The target is a HIT domain-containing protein from Sar, a member of the histidine triad family.

Target sequence: MQEDTIFDKIIRKELPSTPIYEDELCYCFKDINPQAPIHYVLVPKNRDGLTQLSKAEDKHKDLLGHLMVAVSKIANQEPQLKKGYRLIINDGEYGGQTVFHLHIHIIGGVQLSWQTGAPQNC

The binder is a 125-residue nanobody that starts as: EVQLVESGGGLVQPGGSLTLSCAASGFTVSDYLIAWYRQAPGKKRELVAGIGRYGGIFYMDSVKGRFTISRDNAKNSVYLQMNSLRAEDTAVYYCATPGPRLMEGTYDEEAYVLWGQGTLVTVSS

Modelled complex:
Amino acid sequence: MQEDTIFDKIIRKELPSTPIYEDELCYCFKDINPQAPIHYVLVPKNRDGLTQLSKAEDKHKDLLGHLMVAVSKIANQEPQLKKGYRLIINDGEYGGQTVFHLHIHIIGGVQLSWQTGAPQNC
Amino acid sequence: EVQLVESGGGLVQPGGSLTLSCAASGFTVSDYLIAWYRQAPGKKRELVAGIGRYGGIFYMDSVKGRFTISRDNAKNSVYLQMNSLRAEDTAVYYCATPGPRLMEGTYDEEAYVLWGQGTLVTVSS
Repeated sequence: MQEDTIFDKIIRKELPSTPIYEDELCYCFKDINPQAPIHYVLVPKNRDGLTQLSKAEDKHKDLLGHLMVAVSKIANQEPQLKKGYRLIINDGEYGGQTVFHLHIHIIGGVQLSWQTGAPQNC
Repeated sequence: EVQLVESGGGLVQPGGSLTLSCAASGFTVSDYLIAWYRQAPGKKRELVAGIGRYGGIFYMDSVKGRFTISRDNAKNSVYLQMNSLRAEDTAVYYCATPGPRLMEGTYDEEAYVLWGQGTLVTVSS
């Protein structure tokens, strides 16, 4: 049994969030510190050991595929993502991961630059 | 210098109201998430409310309906209007920001890099 993450608390409604999409396997909500006009966070409800993407194994194919399809459903519902969006999955310290619960950032609503990392003071 | 300064705390009777101010200097307040935290004696600091760079507002359940957060860009300030105050609202109130980083764990106080010095709110019962 894994310790609770802040995303577990959000899924259980113990912390406030603005819901965007929810099904039996995943929950998507607005990031409270958005980096673009659209900034959503998609999380699996049960990590099944996925503290981070680098922990993925063959048994996770169905869950990971489900998350990717959920991204497509979410983006199709959001007019501000029609011109495109970017997904970011932070993995590990150099990837900027601080919550060890797999999550996918969905970012858009503006022309995104080619810079792939976020400098600390941008 | 870059700082956040809280003001407006004081002694108030239960059921009363106070408005807290969070003045920012050295940066534009509308470019960042600004959140209010509070710490009651002997308790951990807890999130209260926040206002994001794109206007998103959130409240913790304990204050929803009683507190209102707002931002005045001309004064470079964020405000917390506290109504229907209860003894349980007695705490030192801080405003803080995680800065411009990609969000992870923003509900966690460890993600916040700039803090004000705090303003005391006492609700006498």

The site is mostly loops: target Leu15 to Ser17, Asp31 to Pro37, Asn90, Gly96 to Val99, and His103. Helical residues Ile6, Phe7 and Ile10 add hydrophobic surface, and His105 comes from a strand. Numbering is sequential along each chain, with no antibody scheme. All the structures and binding outcomes here come from a model, not from measurement. The starting nanobody cannot be placed on the target with any confidence.

The first mutant, Gly56→Val + Met103→Gln, is a large predicted gain and becomes the best design so far. The nanobody now has a defined pose, with its CDR2 Val56 against target Ile32 and Pro34, while its CDR3 Gln103 makes no consistent contact. A small branched side chain suits that nonpolar patch, so valine is the likelier contributor, though the swaps arrive together.

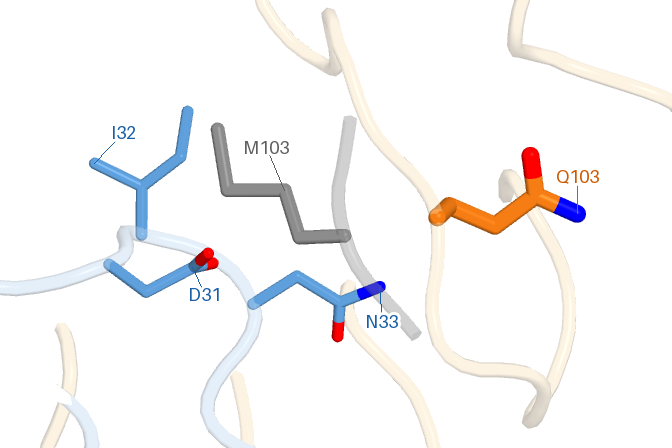
Met103→Gln is shown with the old side chain in gray, the new one in orange, and target Asp31, Ile32 and Asn33 in blue. The close-ups each come from a single predicted structure, whose polar contacts are dashed; only those that persist from model to model count as bonds in the text.

Tyr54→Ile + Tyr59→Met, both in CDR2, comes out far behind in the prediction and is dropped. Binder Tyr54 normally lies along target Pro34, Gln35, Ala36 and Pro37, whereas binder Tyr59 only grazes target Pro16. The mutant has no reliable pose. Aromatic rings stack well on prolines, which makes the missing ring at 54 a suspect without clearing the other swap.

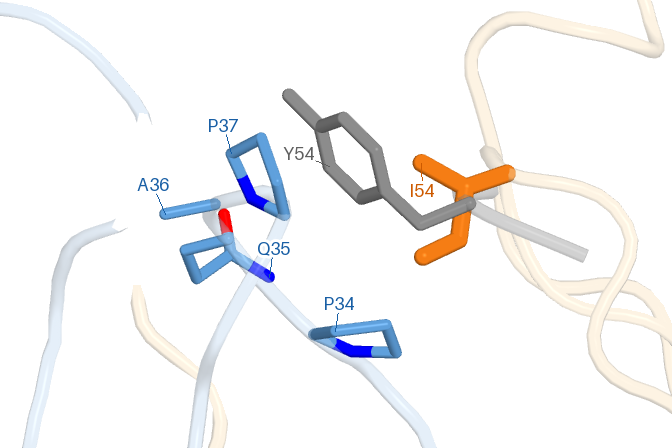
Tyr54→Ile is laid onto the earlier design's pose, beside target Pro34, Gln35, Ala36 and Pro37.

Gly52→Ala + Gln103→Met is computed to be favorable and is carried forward. The new CDR2 methyl group brushes target Ile32 and Pro34, where glycine has no lasting contact, and may fill a little space. Neither residue at binder position 103 engages the target steadily. The best design so far now differs from the start only by Ala52 and Val56, so the pose does not require Gln103.

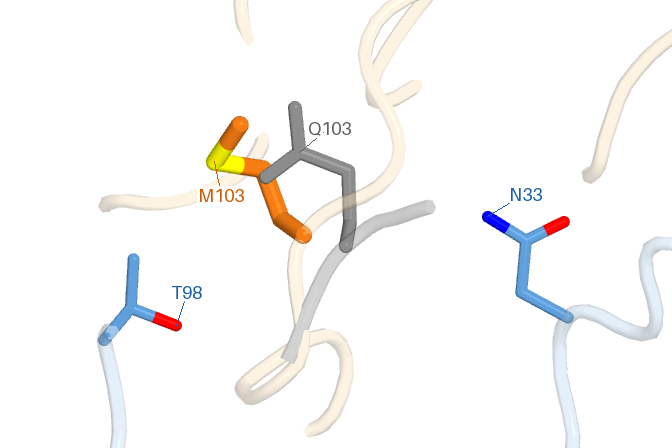
Gln103→Met is shown with target Asn33 and Thr98.

Tyr54→Ser + Val56→Asp is predicted to be severely damaging and is discarded. These CDR2 positions together cover target Ile32 and Pro34 through Pro37, and the mutant no longer docks convincingly. Serine removes the broad ring and aspartate brings a charge to a nonpolar patch; either could be responsible.

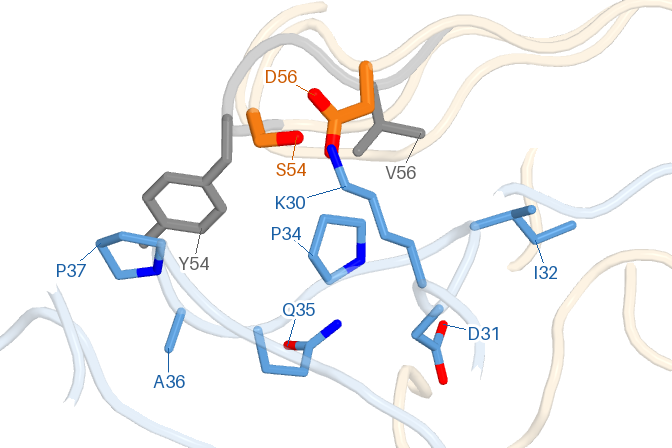
Tyr54→Ser + Val56→Asp is laid onto the earlier design's pose, with target Lys30 to Ile32 and Pro34 to Pro37.

With Ala52→Gly + Thr106→Leu, the predicted loss is large, and neither swap stays. Binder Gly52 still skims target Ile32 but loses Pro34. In CDR3, Leu106 presses against target Ile32 and Asn33, which threonine only grazes. Binder Leu33 also gains target Ile32, and binder Tyr107 gains packing against target Pro16. The interface looks fuller, so the contacts do not explain the result.

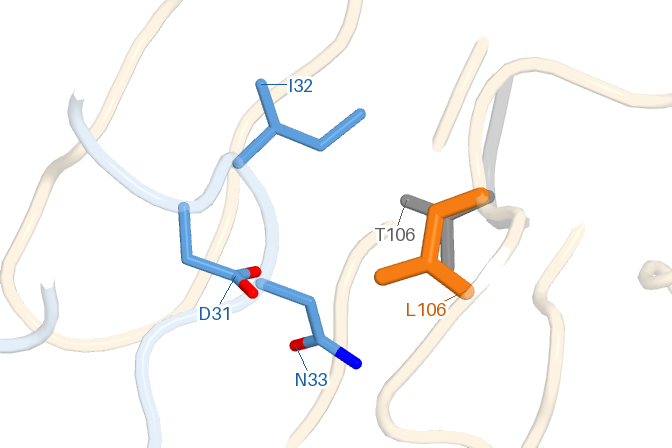
Thr106→Leu appears beside target Asp31, Ile32 and Asn33.

Ala52→Gly + Gly55→Asp is computed to be unfavorable and is set aside. Binder position 52 gives up its light touch on target Ile32 and Pro34, although binder Thr106 settles against target Asn33. Position 55, also in CDR2, has no stable contact as either residue. The cost may come from the missing methyl, or from replacing a glycine that helps the loop turn.

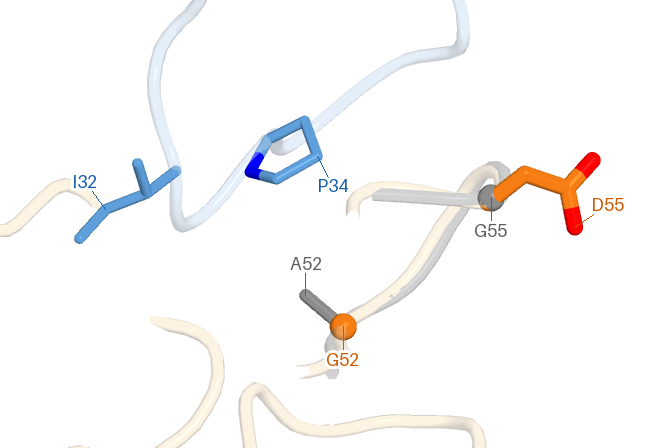
Ala52→Gly + Gly55→Asp is drawn with target Ile32 and Pro34.

The Leu33→Phe + Leu102→Gly mutant is expected to be a much weaker binder and is not kept. In CDR1, Phe33 retains leucine's contact with target Asn33 and adds Ile32. In CDR3, Gly102 trades leucine's packing against target Gln35 for glancing contacts with Asp31, Asn33 and Gln35. Binder Phe58 picks up target Pro16, while binder Val56 loses target Ile32. The larger ring may crowd CDR2, or glycine may loosen CDR3.

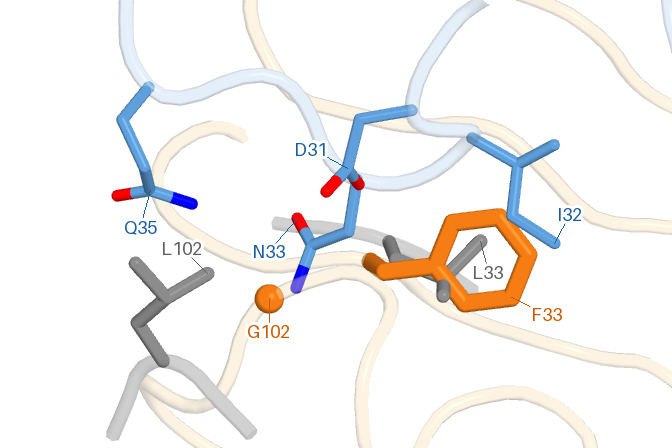
Leu33→Phe + Leu102→Gly is shown with target Asp31, Ile32, Asn33 and Gln35.

Leu33→Asn + Pro98→Leu falls far behind in the prediction, leaving the best design so far unchanged. Binder Leu33 rests on target Asn33, which binder Pro98 in CDR3 just reaches; after the swaps, the placement is uncertain. Since the proline makes so little contact, any cost of removing it probably concerns loop shape, while asparagine takes nonpolar surface away from CDR1.

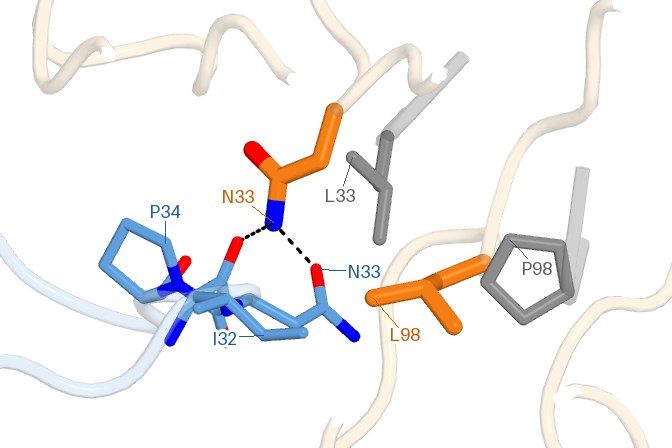
Leu33→Asn + Pro98→Leu appears with target Ile32, Asn33 and Pro34.

Val56→Ser + Tyr59→Met is computed to be strongly unfavorable and is dropped. Binder Ser56 loses target Ile32 and only brushes Pro34, though binder Ala52 now sits more firmly on that proline. Binder Met59 grazes target Pro16 much as tyrosine does. The contacts point to the loss of valine's hydrophobic packing, but both mutants carrying Met59 fare badly, so that swap may contribute.

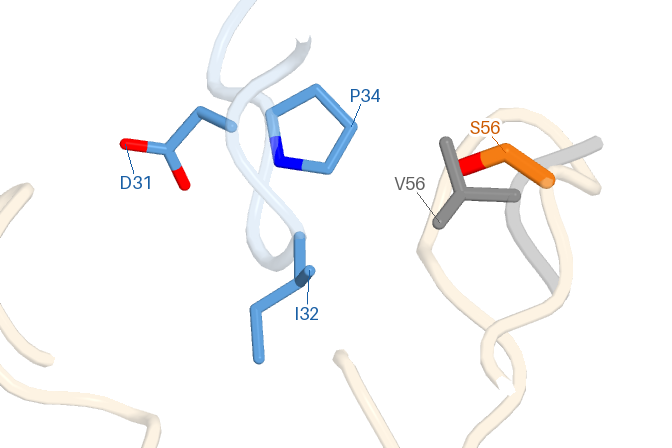
Val56→Ser is drawn beside target Asp31, Ile32 and Pro34.

Arg53→Asn + Tyr107→Asn brings a large predicted loss and goes no further. Binder Tyr107, in CDR3, nestles among target Ile10, Leu15 and Ile32 and hydrogen-bonds to the backbone of Pro16. Binder Arg53, in CDR2, merely skims target Pro34 and Gln35. The mutant finds no dependable pose, plausibly because asparagine is too short and polar to replace the tyrosine.

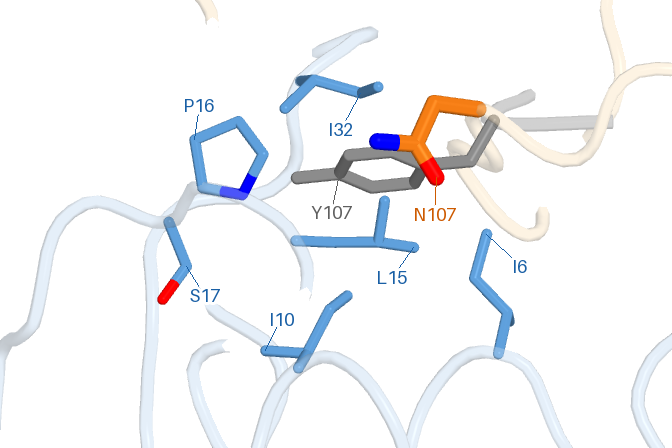
Tyr107→Asn is shown among target Ile6, Ile10, Leu15, Pro16, Ser17 and Ile32.

Tyr54→Ile + Tyr107→Ile is predicted to be highly damaging, and both tyrosines stay. The mutant lacks the ring along target Pro34 to Pro37 and the ring against target Ile10, Leu15 and Ile32, and its pose is unresolved. Hydrophobicity alone seems insufficient for at least one of these positions: isoleucine has neither a flat face nor a hydroxyl.

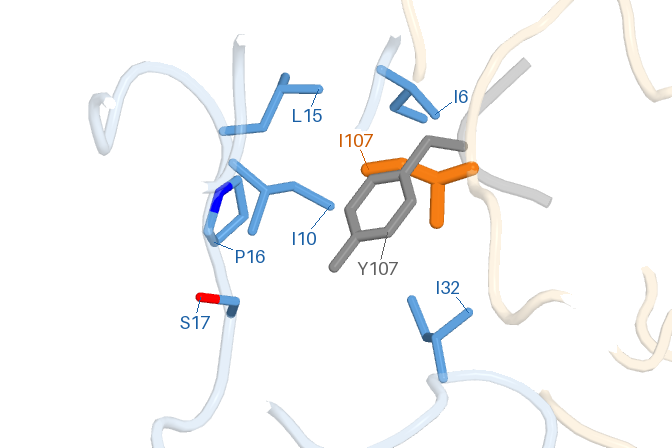
Tyr107→Ile is shown among target Ile6, Ile10, Leu15, Pro16, Ser17 and Ile32.

Leu102→Asp + Tyr107→Trp comes out behind in the prediction and is not adopted. Binder Asp102 leaves target Gln35 and lightly touches Asn33. Binder Trp107 keeps target Ile10 and Ile32 and adds Ile6 and Phe29, but loses Leu15 and the hydrogen bond to Pro16. The binder's framework Met60 takes up target Leu15. A larger aromatic apparently fits, and the lost hydrogen bond is one possible cost, the aspartate another.

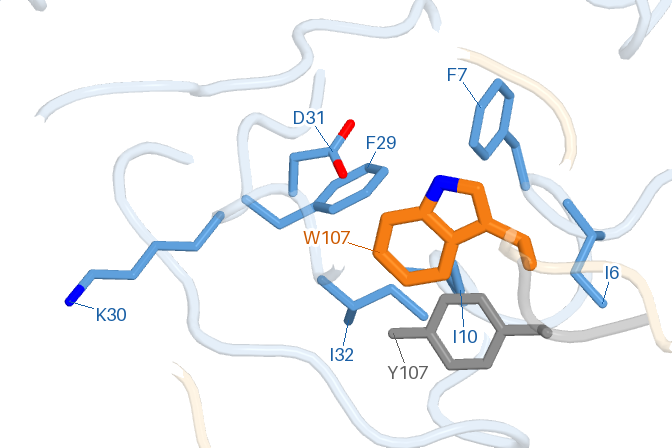
Tyr107→Trp appears with target Ile6, Phe7, Ile10 and Phe29 to Ile32.

For Leu33→Phe + Phe58→Arg, the expectation is a far weaker binder, so it is discarded. Binder Leu33 and CDR2 Phe58 normally lie against target Asn33 and Ile32 respectively, and the mutant cannot be positioned reliably. Charged arginine is a poor partner for isoleucine, but Phe33 also features in an earlier large loss, so the blame cannot be assigned.

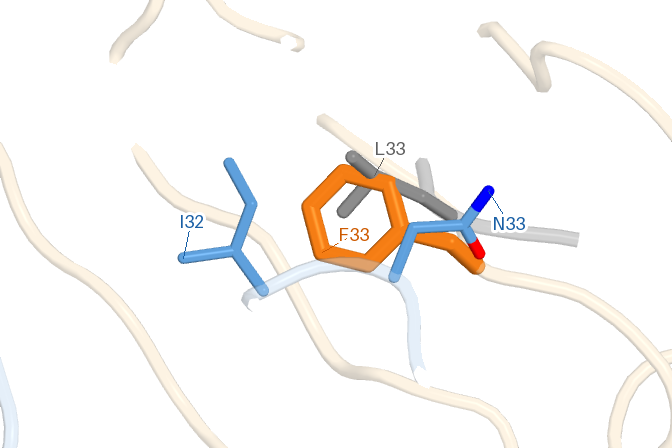
Leu33→Phe is drawn with target Ile32 and Asn33.

Leu33→Ser + Glu104→Thr is a large predicted loss and is left behind. Binder Ser33 stays against target Asn33 and adds a hydrogen bond to it. The bigger change is in CDR3, where Glu104 hydrogen-bonds to target Asn90, Thr98 and His103 and to the backbone of Thr98 and Val99, while lying against Gln97, Val99 and His103. Of those bonds, Thr104 keeps only the one to His103, and it packs instead against target Phe7, Val41 and His105. New packing of binder Ala52 on target Pro34 and binder Tyr107 on target Pro16 does not compensate. This polar pocket probably needs glutamate's reach and carboxylate.

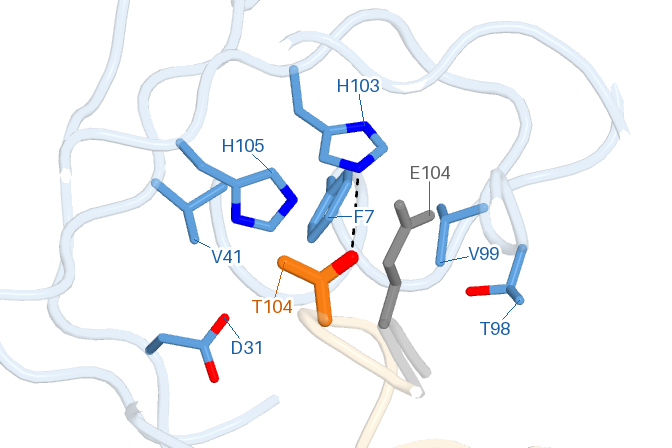
Glu104→Thr is shown with target Phe7, Asp31, Val41, Thr98, Val99, His103 and His105.

Tyr54→Phe + Val56→Tyr is computed to be unfavorable and is not retained. Binder Phe54 covers the same target stretch as tyrosine, Pro34 to Pro37, suggesting that the ring supplies that packing. Binder Tyr56 keeps target Pro34 but exchanges Ile32 for Lys30, and binder Glu104 loses its bond to the backbone of target Val99. Extra bulk at 56 may shift the pose, although the missing hydroxyl at 54 could also matter.

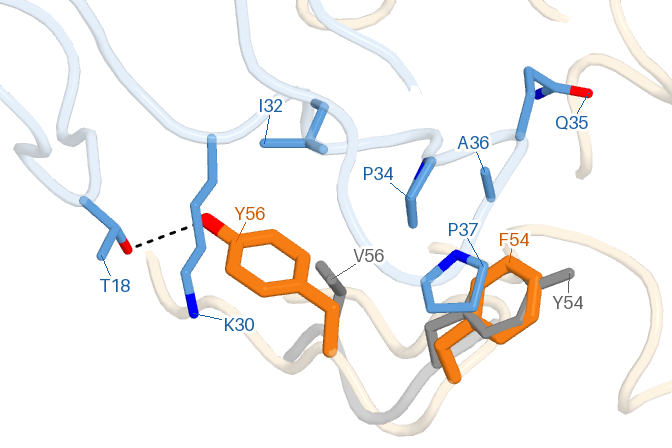
Tyr54→Phe + Val56→Tyr appears with target Thr18, Lys30, Ile32 and Pro34 to Pro37.

Leu102→Glu + Gly105→Gln, both in CDR3, is predicted to be advantageous and is kept. Binder Gly105 only skims target Ile6, Thr98 and Val99, whereas Gln105 packs against Ile6 and Val99, presumably through its methylene groups. Binder Glu102 gives up target Gln35 and finds no steady partner. The added packing is the visible explanation, but an exposed glutamate may help too.

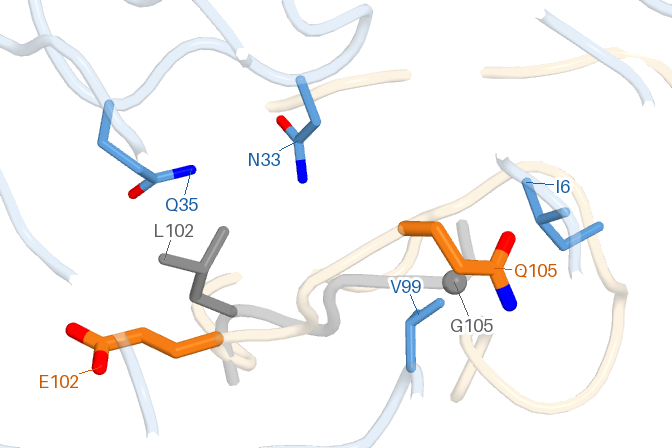
Leu102→Glu + Gly105→Gln is drawn with target Ile6, Asn33, Gln35 and Val99.

That mutant is the best design overall. It carries Gly52→Ala + Gly56→Val + Leu102→Glu + Gly105→Gln, has a confidently modelled interface, and comes out far ahead of the start in the prediction.

Final sequence: EVQLVESGGGLVQPGGSLTLSCAASGFTVSDYLIAWYRQAPGKKRELVAGIARYGVIFYMDSVKGRFTISRDNAKNSVYLQMNSLRAEDTAVYYCATPGPREMEQTYDEEAYVLWGQGTLVTVSS

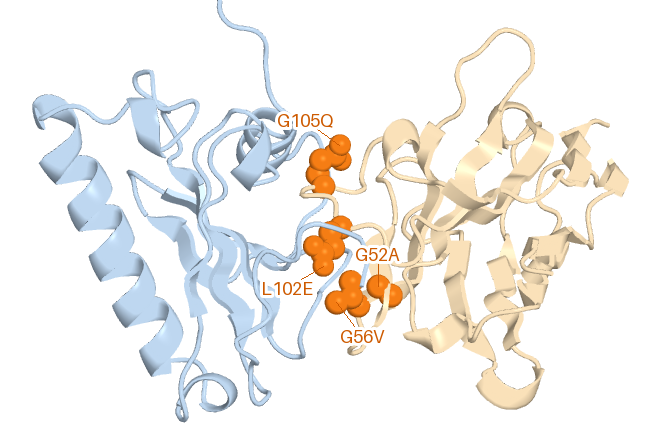
The final complex shows the target in pale blue and the binder in pale orange, with side chains that differ from the start as orange spheres.

The predictions favor a binder that covers the target's Ile32 to Pro37 loop with CDR2: an aromatic ring at 54 along the prolines, a compact hydrophobe such as valine at 56, phenylalanine at 58, and probably alanine over glycine at 52. Binder Leu33 and Thr106 support this at target Asn33, and binder Met60 rests on target Pro16. In CDR3 they favor glutamate at 104 for the polar pocket of target Asn90, Thr98 and His103, and glutamine at 105 against target Ile6 and Val99, accompanied by Glu102. Tyrosine at 107 both covers target Ile6, Ile10, Leu15 and Ile32 and bonds to the Pro16 backbone.

Because every swap comes paired, these single-position preferences are inferences. With that caution, the predictions argue against removing the rings at binder positions 54, 58, 59 and 107, making 56 polar or bulky, shortening Glu104, or replacing Leu33 or Thr106, even when the replacement appears to add contacts.